Changing a minibinder against a YbjP/YqhG family protein

The target was a YbjP/YqhG family protein from Enterobacteriaceae.

Target sequence: MKTFSLVALILLLCSCSAPHHDSTQAVKQFYTSWMTTFTNDVNPPDDTTALMQRYVAKEVILRLALIQSLYEQEIVGADYFMYAQDYAPEWIPQLRVGKAHPFLGGEKVDVLLGTESTPIHLEVYTRWEEGRWKIYRVRDADKGYEQPIYDAGAITQAEAWSA

Starting binder sequence: MSELEKYEEEVEEVVEEWEKAKEEGASKKELNKYFRELVRLAMKGLQSENPEVREVADEAIEYMFENMGLGSEEAFELYKTRGNR

Here is the predicted structure of the unmutated complex.
Amino acid sequence: MKTFSLVALILLLCSCSAPHHDSTQAVKQFYTSWMTTFTNDVNPPDDTTALMQRYVAKEVILRLALIQSLYEQEIVGADYFMYAQDYAPEWIPQLRVGKAHPFLGGEKVDVLLGTESTPIHLEVYTRWEEGRWKIYRVRDADKGYEQPIYDAGAITQAEAWSA
Amino acid sequence: MSELEKYEEEVEEVVEEWEKAKEEGASKKELNKYFRELVRLAMKGLQSENPEVREVADEAIEYMFENMGLGSEEAFELYKTRGNR
Repeated sequence: MKTFSLVALILLLCSCSAPHHDSTQAVKQFYTSWMTTFTNDVNPPDDTTALMQRYVAKEVILRLALIQSLYEQEIVGADYFMYAQDYAPEWIPQLRVGKAHPFLGGEKVDVLLGTESTPIHLEVYTRWEEGRWKIYRVRDADKGYEQPIYDAGAITQAEAWSA
Repeated sequence: MSELEKYEEEVEEVVEEWEKAKEEGASKKELNKYFRELVRLAMKGLQSENPEVREVADEAIEYMFENMGLGSEEAFELYKTRGNR
């Protein structure tokens, strides 16, 4: 086999497109960093743009941009990733990220936010995108509720209300 | 006409209308309508089973980041502030 072909084969093997680890570390790093930007215990916060591009699926970034550009909308009523309107610095050390479970070619990860007395249980859905684990969906496990960022009809109706 | 050709035409039409509106000095409100149209097309294309359509959608997204400042720190800081609803 020619030297070029062997080098190309080695590079293909070394650049494996499949993930080597589950998404739990990415989820933990995202939520730690995201909460830091909200707690106002350090000013200024991390670069939110880079954080979202690293850990959040392009589709979610785009959907949130569209929805939040509307004058009136009832699709996202609380922070999409935390399902909360309030937050405090003590949430960060109390963050718990559960085991990843296979789900539709990606993973589902249970996340516990808040405090022991007022916990927030989330289902965080991840997929492999552009060589990274990315969050593409977040659901409130306690209420069985999901902010409907994927609902085209809801978005169309919100656009009509904002005209 | 193929799915790819149809999708490319839809994206090109929105981009052309957006660029024309910019040259004519359209208001921020009017430009946001074109921005949302392109976002909708990009989301549609990203869900396609055709990898060539998905690649065109990625190009549209790159265009948006370069031309609207979608990924700017100010835009994403606004999202987090508005998430206090």

Every structure and outcome here was computed by a prediction model, not measured.

The first mutant combined M43E in binder helix 2 with I61Y in helix 3. M43 had rested against target L62 and R63, and binder I61 against target L62. Our model estimated that the pair diminished binding, so the starting design remained the parent, the best binder so far. No reliable pose emerged. Either the added charge or the bulkier ring may have suited that leucine poorly.

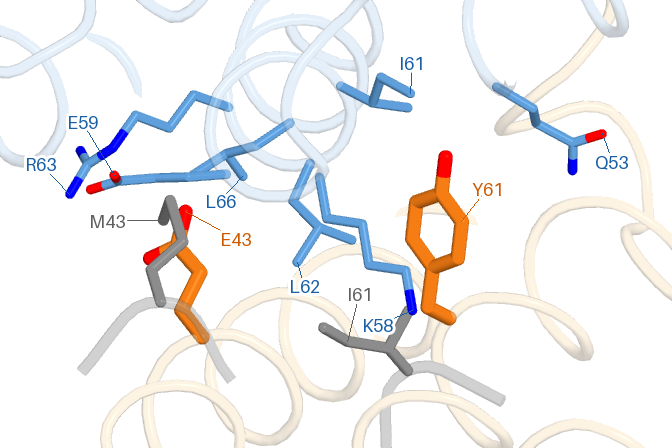
M43E and I61Y near target L62 and R63, with old side chains gray, new ones orange and target residues blue. The close-ups each come from a single predicted structure, whose polar contacts are dashed; only those that persist from model to model count as bonds in the text.

S72T and L78F changed two binder loop residues that had no stable target contact. Carrying both, the binder improved on the parent in predicted binding, and both were kept. The pose shifted, with T72 grazing target T49 and F78 meeting target Q68. The larger ring may have buried more surface, though neither change was tested alone.

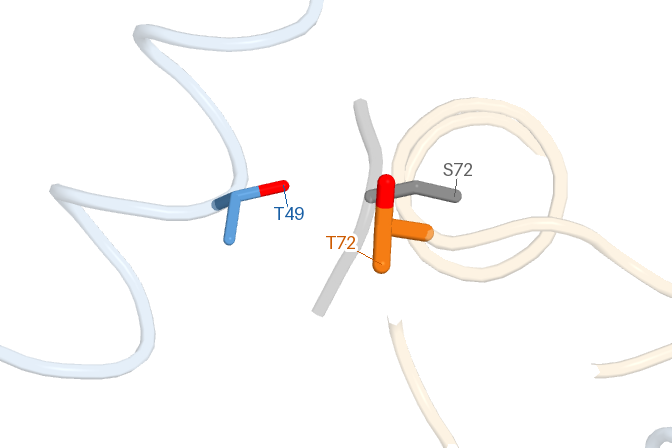
S72T beside target T49.

F76D replaced a binder loop ring that lay against target T48, T49 and M52. The change lowered predicted affinity and was dropped. D76 found no lasting partner, and the binder shifted, losing contacts with target L62 and A65. A short, charged side chain probably could not replace the ring's nonpolar packing.

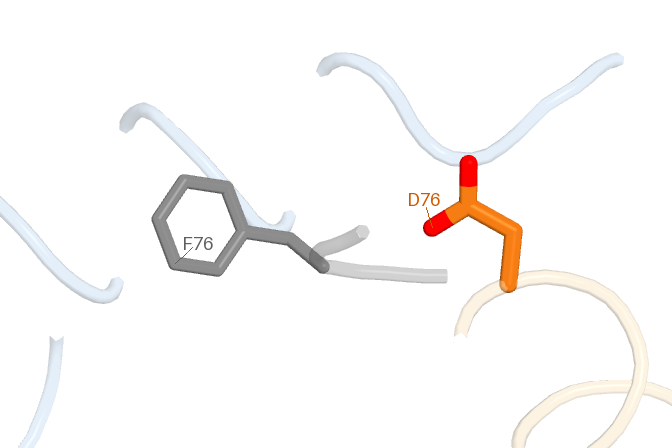
F76D, with the old binder laid onto the new pose.

N67D altered a residue in binder helix 3 with no regular target contact. The modeled complex suggested tighter binding, and this mutant became the parent. D67 did not engage the target either, so its own contacts offered no explanation. The effect may have been indirect: the pose moved, bringing binder N32 against target S69, binder F65 against target Q53, and the binder's G71 backbone into a hydrogen bond with target T49.

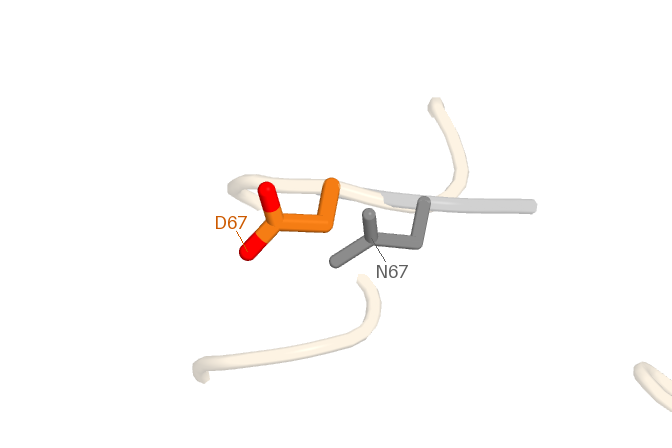
N67D on the binder.

R82H changed a binder loop arginine that hydrogen-bonded to the backbone of target G77 and leaned on target Q85. Under this change, predicted affinity barely moved, and the parent stayed. H82 lost those contacts, while the binder's E74 backbone gained a hydrogen bond to target Q68. Perhaps the arginine contributed little, or the new bond compensated.

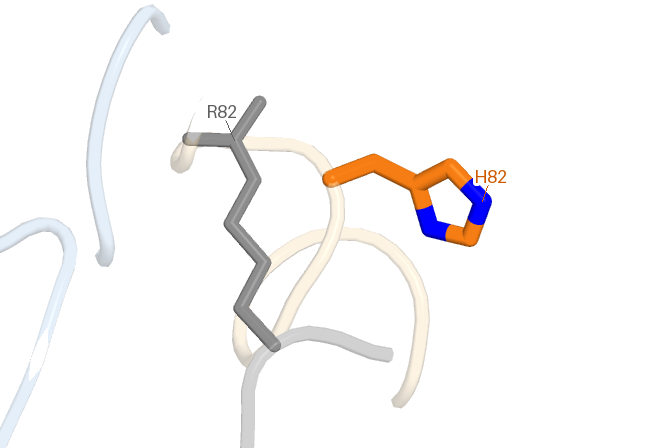
R82H, with the old binder overlaid on the new pose.

K80L replaced a binder loop lysine that only brushed target F38. With it in place, the binder roughly matched the parent in predicted binding, so K80 was retained. In a shifted pose, L80 lay against target D79, a charged partner that probably offered a leucine little.

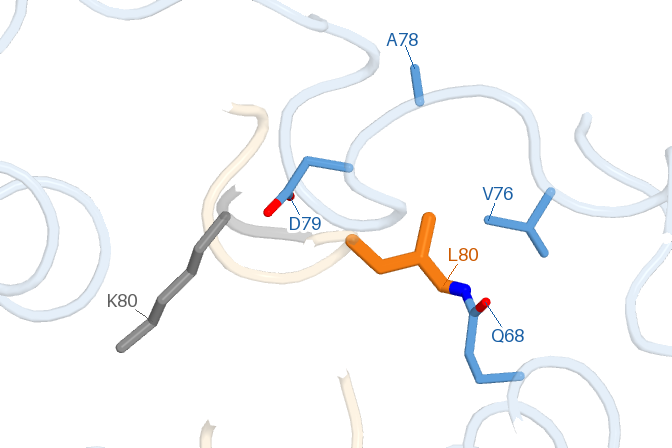
K80L near target A78 and D79, with the old binder overlaid on the new pose.

M43L returned to the binder methionine that touched target L62 and R63. Our model estimated that it boosted binding, and it was carried forward. L43 kept both partners and also reached target E59. Leucine is nonpolar and less flexible than methionine, which may have suited target L62 and the hydrocarbon parts of its charged neighbors.

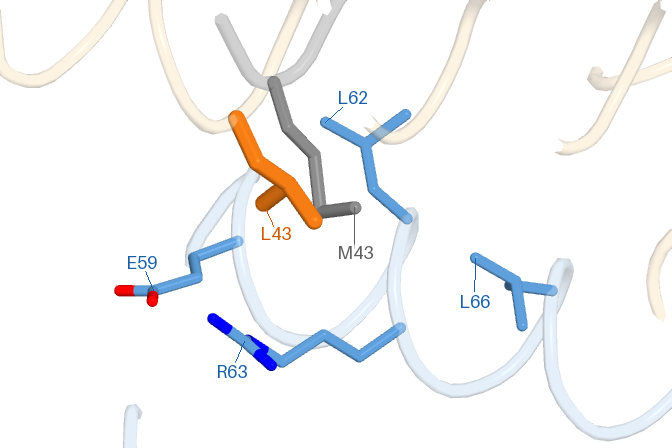
M43L among target E59, L62 and R63.

Y79M swapped out a binder loop tyrosine that rested on target W34. The modeled complex suggested essentially unchanged binding, and the parent stood. The pose shifted and M79 met target M52 and L64 instead, apparently trading one nonpolar patch for another of similar value.

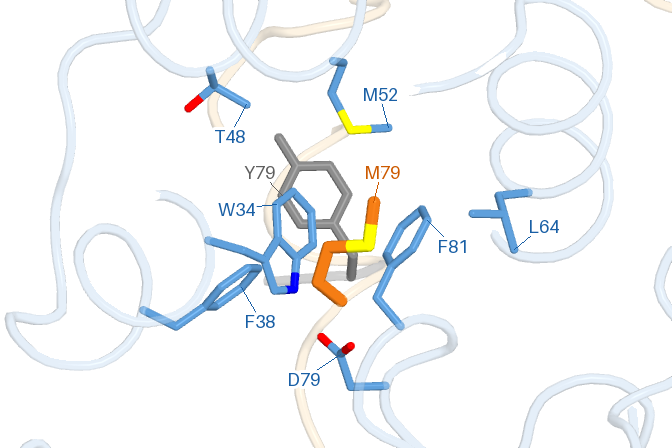
Y79M near target W34, M52 and L64.

A75H enlarged a binder loop residue that had just skimmed target Q68. Predicted affinity moved upward, making this mutant the parent. H75 settled against target A65, binder A42 and F65 gained contacts with target L62 and I61 respectively, and binder G71 bonded backbone to backbone with target T49. The benefit may therefore have come from better seating across the interface.

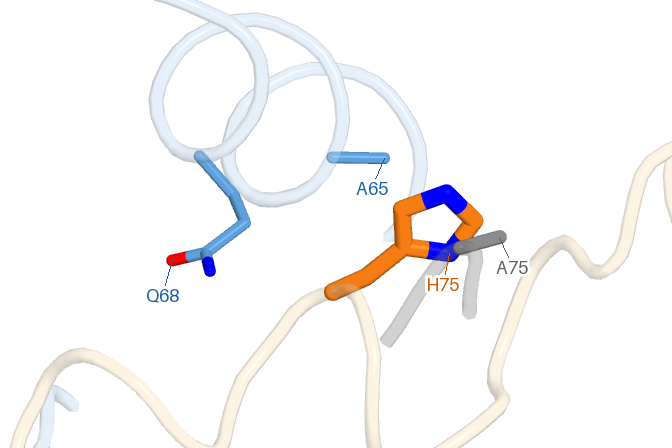
A75H beside target A65 and Q68.

G71L and K80R came together in the binder loop, where G71 made that backbone bond and K80 touched target F38. The mutant underperformed the parent in predicted binding and was set aside. L71 contacted target T49, M52 and I61, and R80 added hydrogen bonds to target T37 and T48, but the backbone bond vanished. That loss may have outweighed the gains, although the two changes were not separated.

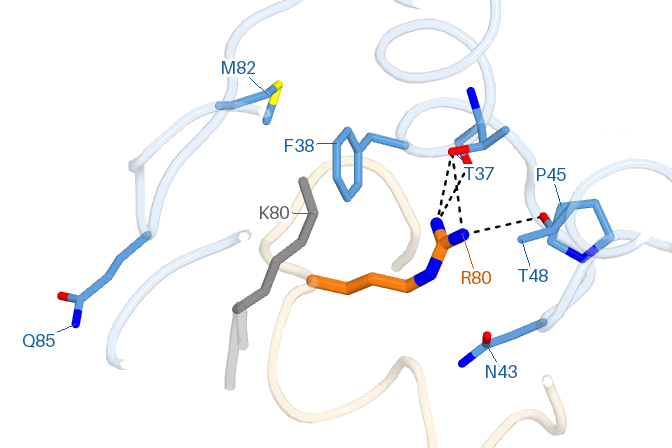
K80R near target T37, F38 and T48.

F65N and L70F changed binder F65, which lay across target T49, Q53 and I61, and binder L70, which also touched target I61. Our model estimated that they diminished binding, and neither was kept. N65 made no stable contact, F70 only grazed target A65, and binder G71 lost its bond to the target T49 backbone. Either change could have hurt by uncovering the target's nonpolar I61.

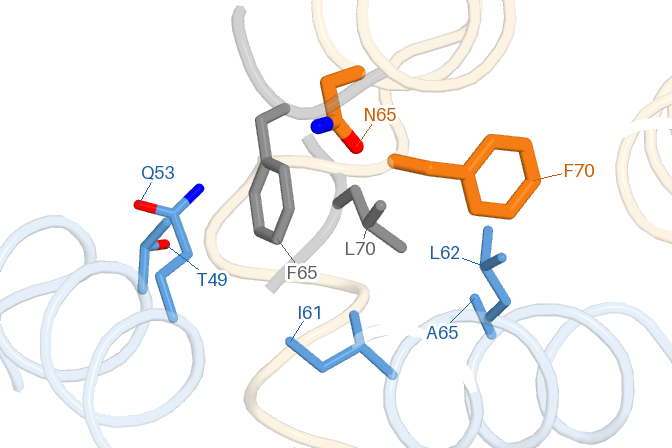
F65N and L70F near target Q53, I61 and A65.

R40H and E74Y came next. Binder R40 had touched target L66 and formed a salt bridge with target E159, while the binder's E74 backbone hydrogen-bonded to target Q68. Carrying both changes, the binder improved in predicted binding and became the parent. H40 kept both partners, now hydrogen-bonding to E159. In the shifted pose, Y74 nestled among target W34, M52, I61, L64 and A65 and hydrogen-bonded to that isoleucine's backbone. Tyrosine plausibly suited a greasy pocket with a polar anchor, but the credit belonged to the pair.

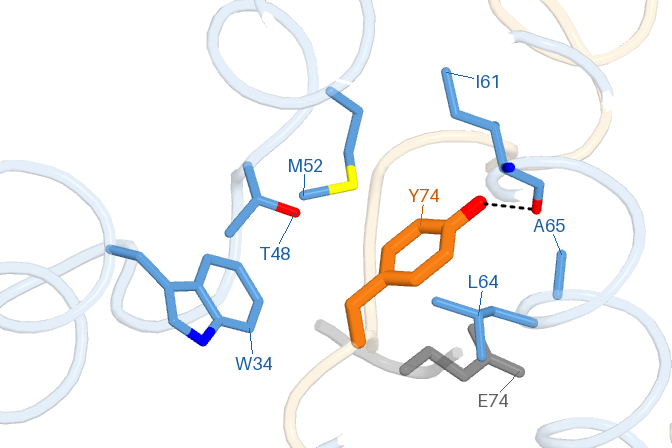
E74Y among target W34, M52, I61 and L64, with the old binder overlaid on the new pose.

A42L and L46N altered binder helix 2, where A42 sat against target L62 and L46 lightly touched target K58 and L62. Together they sharply lowered predicted affinity and were discarded. L42 still met target L62 and N46 brushed target K58 and E59, but the pose moved, costing binder G71 its bond to target T49 and binder Y74 its contact with target M52. Crowding at position 42 or lost nonpolar surface at 46 might have unseated the binder.

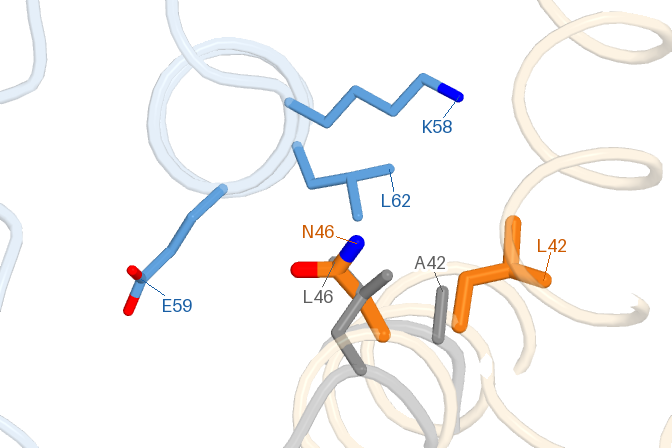
A42L and L46N near target K58, E59 and L62.

L70F was then tried alone, replacing a binder leucine that now contacted target I61 and L62. The modeled complex suggested much looser binding, so L70 stayed. F70 lay on target A65 instead, binder G71 lost its bond to target T49, and binder Y74 lost its target M52 contact and its hydrogen bond. The ring probably fitted the leucine's space poorly, consistent with the earlier double mutant.

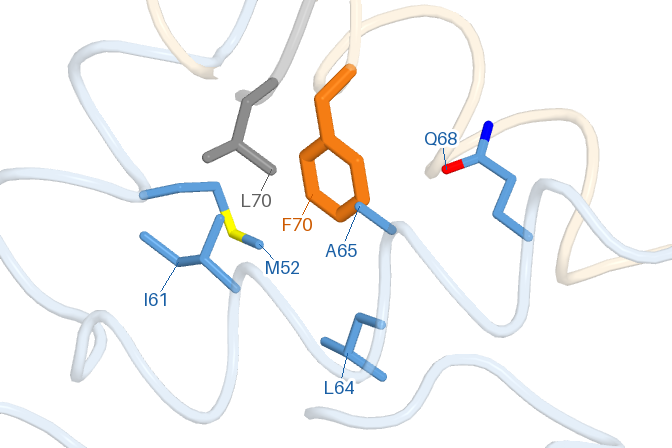
L70F near target I61 and A65, with the old binder overlaid on the new pose.

G71A added a methyl group to the binder glycine whose backbone hydrogen-bonded to target T48 and T49. Predicted affinity fell steeply, and the parent was retained. A71 held no lasting contact, and the pose shifted. Since leucine here had also lost the backbone pairing, the loop likely needed a shape or close approach that glycine best allowed.

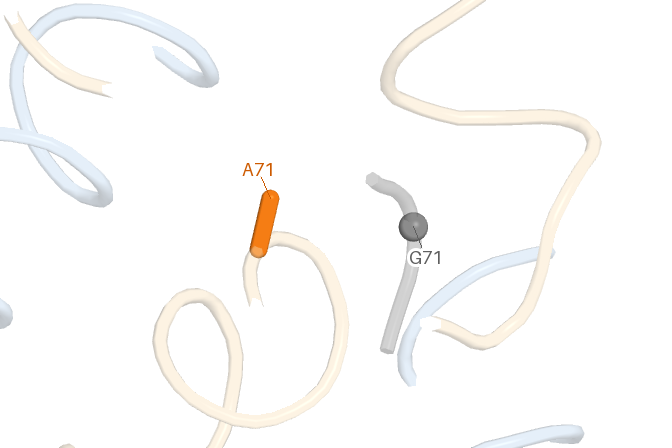
G71A, with the old binder overlaid on the new pose.

The best design overall carried R40H, M43L, N67D, S72T, E74Y, A75H and L78F. It was predicted to bind far better than the start, with a confidently modeled interface.

Final binder sequence: MSELEKYEEEVEEVVEEWEKAKEEGASKKELNKYFRELVHLALKGLQSENPEVREVADEAIEYMFEDMGLGTEYHFEFYKTRGNR

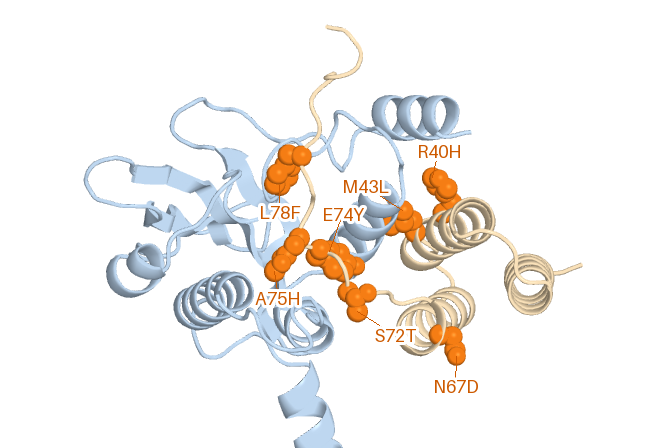
The final complex, with the target pale blue, the binder pale orange and changed side chains as orange spheres.

Against this target, the predictions favored nonpolar cover around target L62 and I61, supplied by binder V39, A42, L43, I61, M64, F65 and L70, with leucine preferred at 43 and 70. In the binder loop, they favored glycine at 71 for backbone pairing with target T48 and T49, followed by rings: Y74 in the pocket by target W34 and M52, H75 by target T37 and F38, F76 on target L64 and I67, and F78 along target V76 to D79. Support for Y74 and F78, like that for H40 and T72, came only from paired changes, while D67 helped without a stable contact. Binder positions 79, 80 and 82 tolerated the single changes tried.

The predictions disfavored a side chain at binder position 71, phenylalanine at 70 and aspartate at 76. Paired changes that put polar residues into the nonpolar helical patch, alongside extra bulk, also fared poorly.